# A helical minibinder against a Nostocales PAS domain

A tryptophan, the bulkiest side chain at the site, sits on a strand of the target, a PAS domain-containing protein from Nostocales. Valines, other aromatic rings and polar residues share that surface. An 84-residue minibinder faces it mainly with helices 3 and 4. All structures and binding outcomes here are computed predictions, and none comes from an assay.

Target sequence: MNIILSKAQETNISQKKSLTRHHPSKYGVIVFDYQLQIDHINQQAQTMTGWELHEAKGKIFTEILKVVEQKTLLNLENTIISTIQERATLYFHNGILLMAKNGNMISIASSTNSFKNNQNKLTGGVIVFWEAT

Starting binder: MVEDILEKVLKRSDKSEKIEENANNPEFKSFLKHLFQFLENIIEFRKTGPGFKDPTNPEDLEEIYIDIEEIIAEILEHFLRKIQ

Computed backbone of the complex, before any changes:
């Protein structure tokens, strides 16, 4: 615990000196709203998908996070949307491919979760994904 | 350990007044519960997924926690903007 806090403090000092190079996130993050429209994507998500934030904001997240099952090339869009609508969590350790804007295929792992209000209505959610090895 | 990271991010937020105002808000409590659960799942996926070498190595764990801290900050900021 204290080791984690101490190292986080050291990292913050280092980040001030080298603002563009410190601990680049390995995790792409997509935040979406109740209509499945993108509120935010981080830099890693922009790099992996090939979409810049200003291009992606407002789009349905499946327009930029195009994933297929690796063995079948079956599009997984409906599976992901159904999981979000059921307010379940969806996990892929491997076996899915992200199709980037330029057509490159990246093997990824991902975790998807949804958020809800006090009326049990979907308010949005988050997708975290990273390159699988 | 996710609790400590989440507490750090909440203390560091420039929206501390809004966080305090919503401390008893059921939607904010539900969001924090879901966020906590989500982050535990990501850590476990990293520990059991390809590319993770040693779950007891402090350097490998530190990388995961730094990434998790950034993820929390991004998600929290967007949620706080929406509950106004």
């Amino acid at each position: 615990m204290n080791i984690i806090l101490s190292k986080a403090q050291e990292t913050n000092i280092s980040q001030k000196k080298s603002l563009t190079r410190h601990h680049p996130s390995k995790y792409g993050v997509i935040v979406f709203d109740y209509q499945l429209q993108i509120d935010h994507i981080n830099q890693q998500a922009q790099t992996m998908t090939g979409w810049e934030l200003h291009e992606a904001k407002g789009k349905i997240f499946t327009e930029i996070l195009k994933v297929v099952e690796q063995k079948t090339l079956l599009n997984l869009e409906n599976t992901i949307i159904s999981t979000i609508q059921e307010r379940a969590t969806l996990y892929f350790h491997n076996g899915i491919l992200l199709m980037a804007k330029n057509g490159n295929m990246i093997s990824i792992a991902s975790s998807t979760n949804s958020f809800k209000n006090n009326q049990n209505k979907l308010t949005g959610g988050v997708i975290v994904f990273w390159e699988a090895t | 350990m996710v609790e400590d990271i989440l507490e750090k991010v909440l203390k560091r937020s420039d929206k501390s007044e809004k966080i305090e105002e919503n401390a008893n808000n059921p939607e904010f409590k539900s969001f924090l519960k879901h966020l906590f659960q989500f982050l535990e799942n990501i850590i476990e996926f990293r520990k059991t997924g390809p590319g993770f070498k040693d779950p007891t190595n402090p350097e490998d764990l530190e990388e995961i926690y730094i990434d998790i801290e950034e993820i929390i900050a991004e998600i929290l900021e967007h949620f706080l903007r929406k509950i106004q």

Edits always refer to the binder. Each mutant is built from, and compared with, the current lead, meaning the best design so far.

## The strand face and its edges

Problem: Make a call on E74D: keep, cut or indifferent?

Solution: Indifferent; predicted binding is about flat. On helix 4, E74 rests against target H40 and N42. The shorter aspartate hydrogen-bonds to N42 instead, and the binder moves, for no net gain. The starting design remains the current lead.

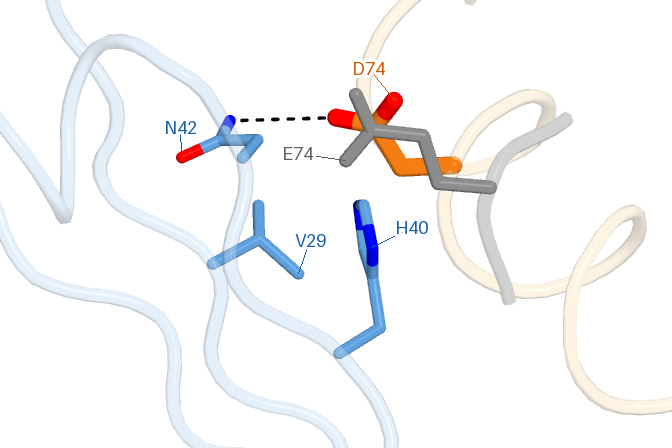
E74D near target V29, H40 and N42, with the old side chain gray, the new one orange and target residues blue. Each close-up shows one of several predicted models, with close polar atoms joined by dashes; some don't hold up in repeat predictions, and the text doesn't count them.

Problem: Say whether H34N raises predicted binding.

Solution: It does, by a large margin, and is carried forward. On helix 3, H34 lies against target F115 and K116, with a backbone hydrogen bond to N113. Asparagine keeps the F115 contact and hydrogen-bonds to the K116 backbone, plausibly because a small amide suits an exposed strand edge. As the binder resettles, its F38 reaches target F115 and its F45 reaches target S110.

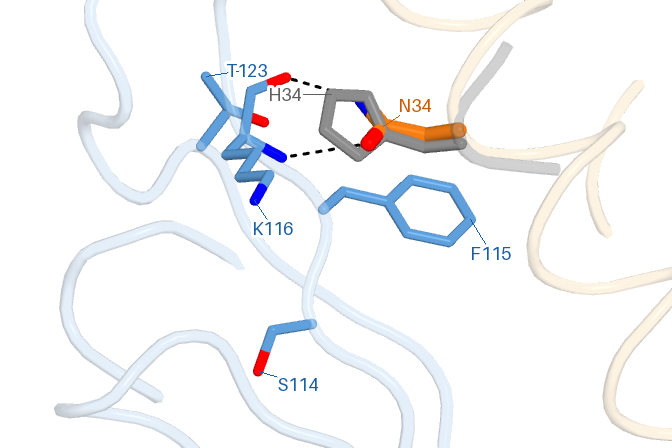
H34N beside target S114, F115 and K116, with the old binder overlaid on the new pose.

Problem: Does F31L/L35I/I75L show enhanced predicted affinity over the current lead?

Solution: No, it is greatly diminished, so the edits are dropped. L31 on helix 3 still meets target F115, and L75 on helix 4 still meets target V126, but position 35 loses its faint touch on F115. Binder F38 also leaves F115, while binder F79 moves in. Packing around that ring may be sensitive to shape, though no single edit can be blamed.

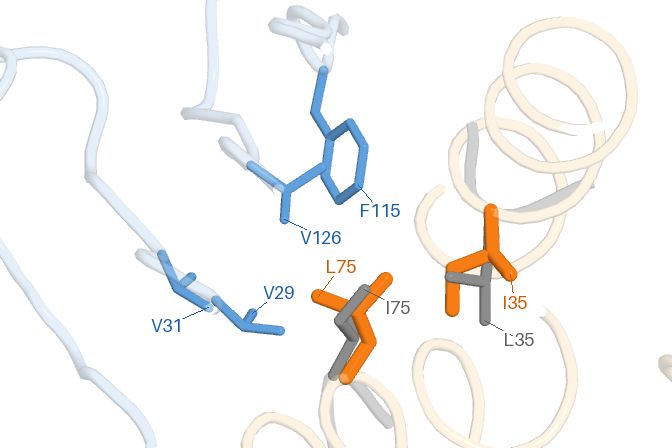
I75L and L35I near target V29, V31, F115 and V126.

Problem: Judge N41Y/I71A: does predicted binding drop?

Solution: Yes, steeply, and the mutant is discarded. It has no reliably placed complex, so its contacts are unknown. In the current lead, N41 on helix 3 hydrogen-bonds to target Y91 and N113, while I71 on helix 4 covers target Y27, V29 and V128. Tyrosine might crowd the first site, or alanine might leave a hollow at the second.

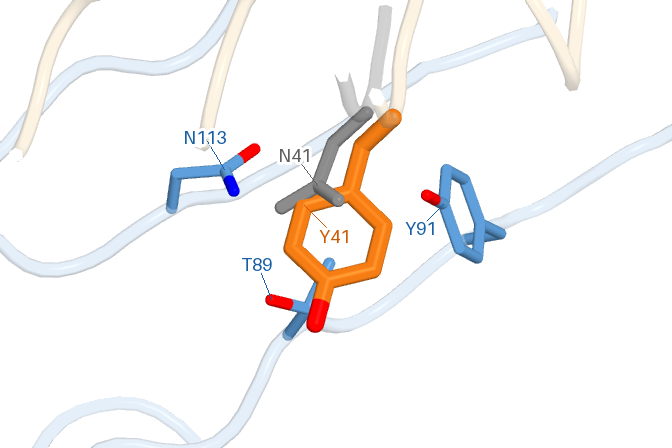
N41Y near target T89, Y91 and N113.

## The aromatic patch and central valines

Problem: Keep, cut or indifferent on K8H/L32I/F45I?

Solution: Cut; predicted binding is far worse. F45 on helix 3 spreads across target Y91, F92, H93, S110, S111 and W130. In a shifted pose, isoleucine holds only Y91, S111 and W130, suggesting that a flat ring covers this patch better. However, position 32 also loses target M1 and L5. Position 8 has no stable contact either way.

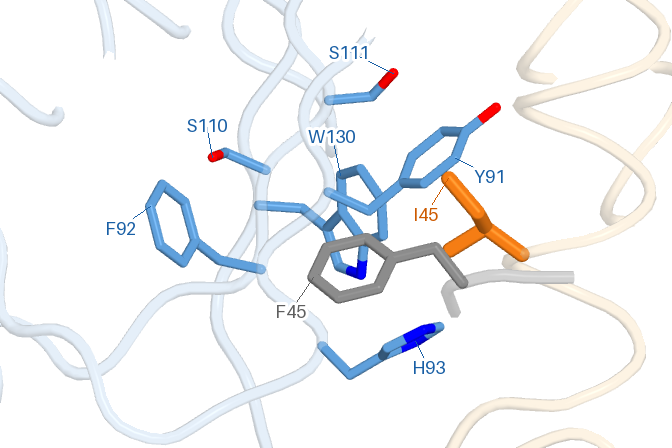
F45I among target Y91, F92, H93, S110, S111 and W130.

Problem: Say whether F38M/F45Y/P50K raises modelled binding.

Solution: It doesn't; it lowers it sharply, and the current lead stands. On helix 3, M38 keeps target N113, V126 and V128 but misses F115. Y45 retains target H93 and W130 and meets A109, yet leaves Y91, F92, S110 and S111. Loop residue P50 lay against target H93 and A109, whereas lysine only grazes T133. The binder moves and loses its hydrogen bonds to the target K116 backbone, so the damage may be shared.

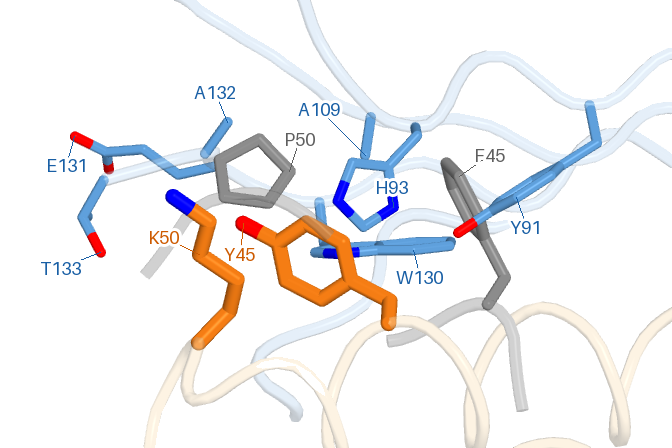
F45Y and P50K near target Y91, H93, A109, W130 and T133.

Problem: Does E3D/L32M/F45L have enhanced predicted affinity?

Solution: No, it is much diminished and goes no further. Like isoleucine, leucine at 45 keeps only target Y91, S111 and W130, so hydrophobicity alone seems insufficient. The binder also shifts, position 3 lets go of target I4, and position 32 of target M1 and L5, which blurs the cause.

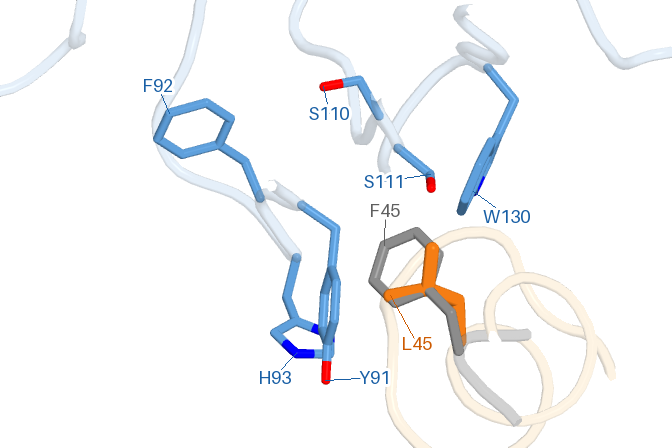
F45L against target Y91, F92, H93, S110, S111 and W130.

Problem: Judge F38S: does computed binding fall?

Solution: Yes, it falls, and F38 stays. The phenylalanine spans target N113, F115, V126 and V128, while serine reaches only N113. This edit stands alone, so the loss traces to position 38, probably because a small polar side chain leaves the hydrophobic surface poorly covered.

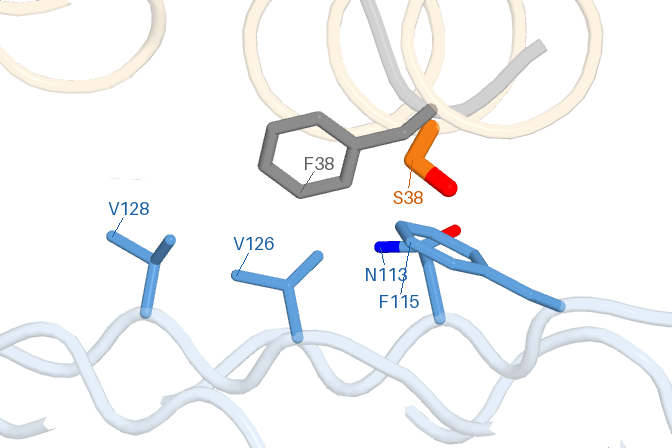
F38S facing target N113, F115, V126 and V128.

Problem: What is the call on R12H/F45L/T48Y: keep, cut or indifferent?

Solution: Cut; predicted binding worsens. L45 holds only target Y91 and W130. Y48, on the same helix, loses threonine's light touch on target H93, and H12 on helix 1 only brushes the target around K17, much as arginine did. Reduced coverage at 45 is again a likely contributor, here with position 32 unchanged.

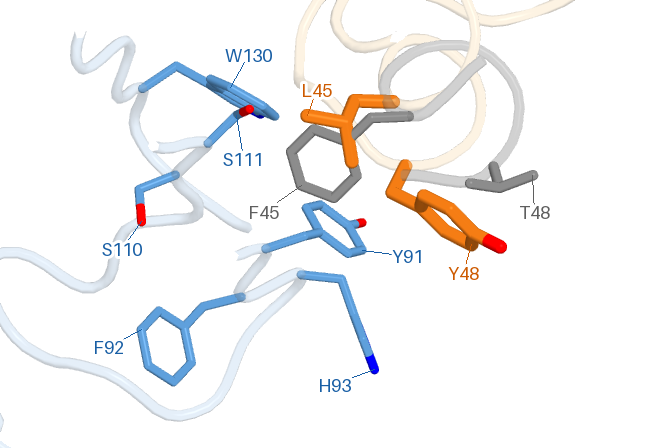
F45L and T48Y near target Y91, H93, S111 and W130.

## The periphery and the loop after helix 3

Problem: Say whether E20N raises predicted binding.

Solution: It doesn't; binding is computed to be about flat, and the edit is not kept. E20 on helix 2 only skims target Q9, and asparagine makes no lasting contact, so little seems at stake.

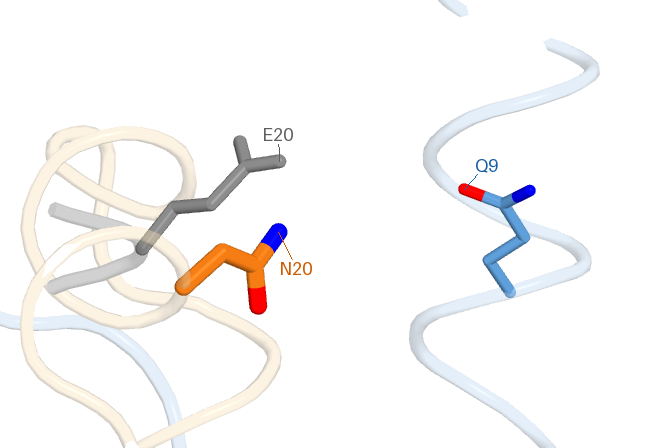
E20N near target Q9.

Problem: Does E3D/E7A show enhanced modelled affinity?

Solution: No, it is comparable, and the current lead is unchanged. These helix 1 positions keep their partners, 3 with target I4 and 7 with target K7. Binder D4 gains a salt bridge to that lysine without evident benefit, perhaps because exposed ion pairs compete with water.

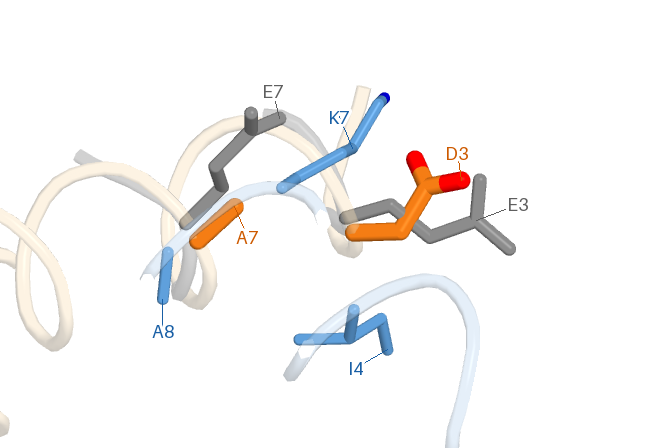
E7A and E3D beside target I4, K7 and A8.

Problem: Judge G49I/F52E/I75V: does predicted binding drop?

Solution: No, it climbs, and all three edits join H34N in the current lead. In the loop, G49 only grazes target H93, whereas isoleucine rests on target W130. F52 has no stable partner, but glutamate forms a salt bridge with target K26. V75 preserves the contact with target V126. Added hydrophobic coverage and charge pairing are both plausible causes, and this mutant cannot separate them.

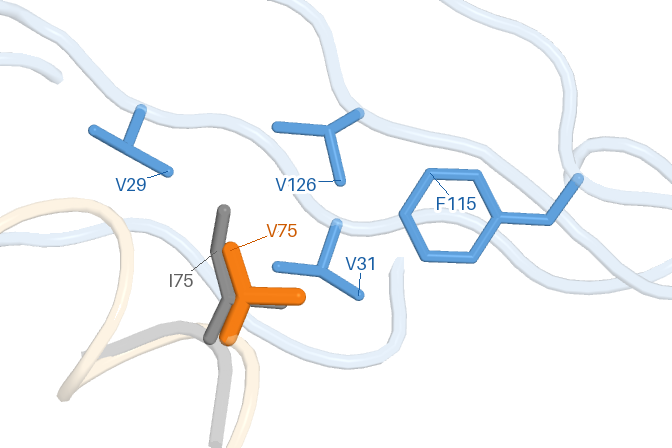
I75V near target V29, V31, F115 and V126.

Problem: Keep, cut or indifferent on L10I?

Solution: Indifferent; predicted binding hardly changes, so L10 stays. Neither side chain at this helix 1 position engages the target consistently.

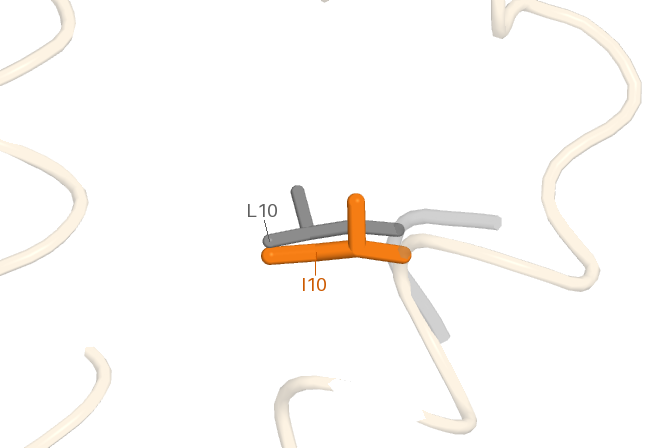
L10I, with no target residue near enough to draw.

## Helices 3 and 4 across the strands

Problem: Say whether F38L/E74Q raises expected binding.

Solution: It doesn't; it lowers it greatly, and both edits are dropped. L38 keeps target N113 and V128 but loses F115 and V126. Q74 stays against target N42 without glutamate's hydrogen bond. The binder shifts, and its N34 trades the backbone of target K116 for that of S114. Losing the ring at 38 probably matters, but Q74 may contribute.

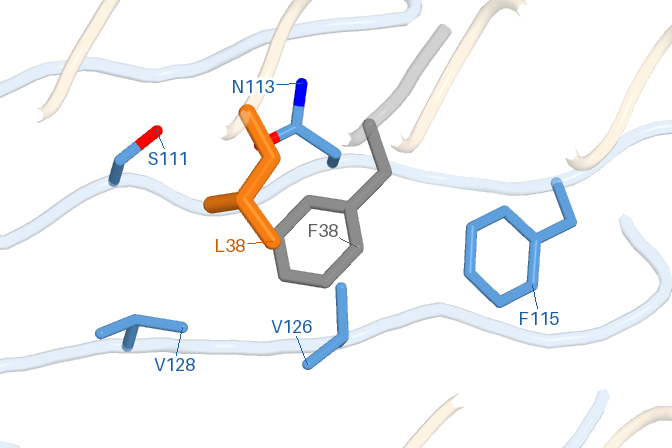
F38L among target S111, N113, F115, V126 and V128.

Problem: Does I42L/D67E show enhanced predicted affinity?

Solution: Yes, it is enhanced, and this mutant becomes the current lead. On helix 4, E67 keeps aspartate's contact with target Y27 and adds a hydrogen bond, perhaps through its longer reach. On helix 3, L42 keeps target V128 but gives up W130, and binder R46 comes close to the similarly charged target K26. The new bond is a reasonable explanation, though neither edit is tested alone.

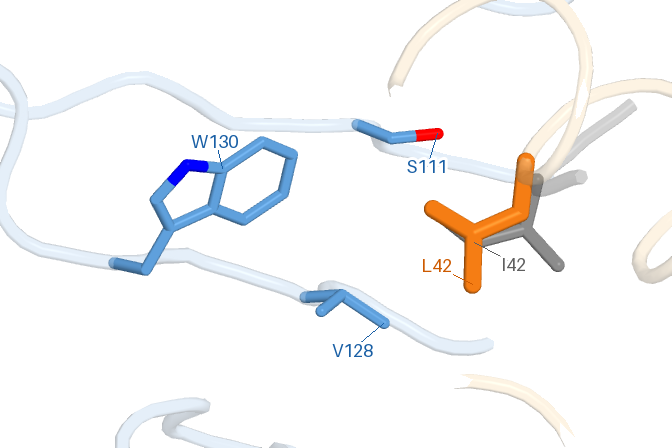
I42L near target S111, V128 and W130.

Problem: Judge R12I/S30Q/F38A: does predicted binding drop?

Solution: Yes, it drops, and the edits are discarded. Like serine, alanine at 38 touches only target N113, abandoning F115, V126 and V128. Q30 on helix 3 keeps the hydrogen bond to the target K116 backbone and adds contact with N117, while I12 trades a faint touch on target K17 for Q9. The binder shifts and its V75 leaves target V126. The missing ring is the likeliest cause.

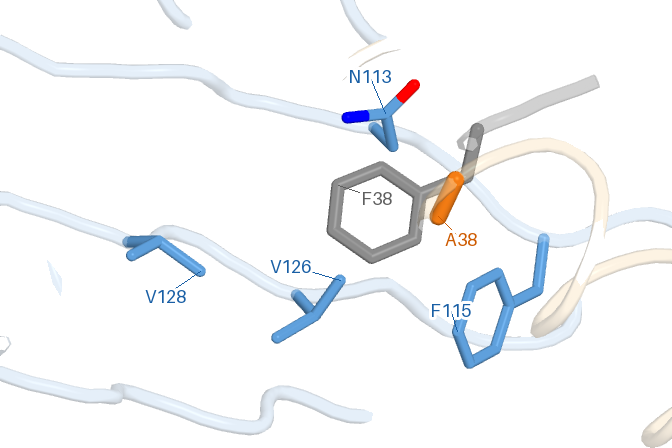
F38A facing target N113, F115, V126 and V128.

## The whole interface

The best design carries H34N/I42L/G49I/F52E/D67E/I75V. It is predicted to bind far better than the starting design, with a confidently modelled interface.

Final binder: MVEDILEKVLKRSDKSEKIEENANNPEFKSFLKNLFQFLENLIEFRKTIPGEKDPTNPEDLEEIYIEIEEIIAEVLEHFLRKIQ

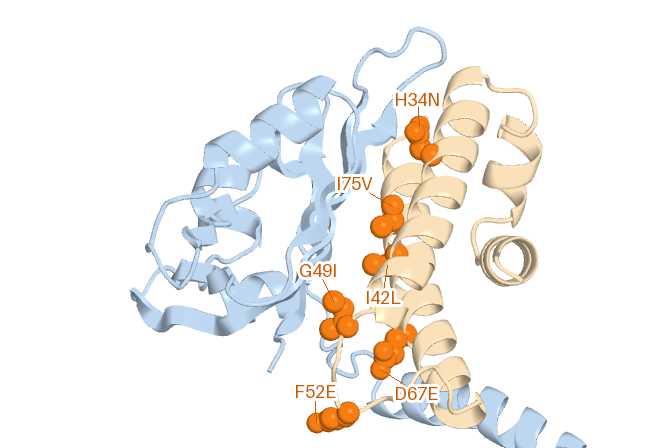
The final complex, with the target pale blue, the binder pale orange and side chains that differ from the start as orange spheres.

The predictions favor phenylalanine at binder 38, over target F115, V126 and V128, and at binder 45, over target Y91, H93 and W130. Every mutant replacing either fares worse, although only 38 is tested alone. Around them, the favored design places hydrophobic side chains at 31 against target F115, and at 42, 71 and 75 over the target's valines. I49 adds another, lying against target H93 in the final model.

At the edges, the predictions favor well-placed polar groups, above all N34, which joins S30 in bonding to the target K116 backbone. Binder E67 bonds to target Y27, binder E74 to target H40 and N42, and binder K82 pairs with target D39. An acid at 52 may suit target K26, though that salt bridge is not consistently present.

The predictions argue against shrinking the central rings, and against the combinations N41Y/I71A and F31L/L35I/I75L. The edits confined to helices 1 and 2 offer little predicted gain.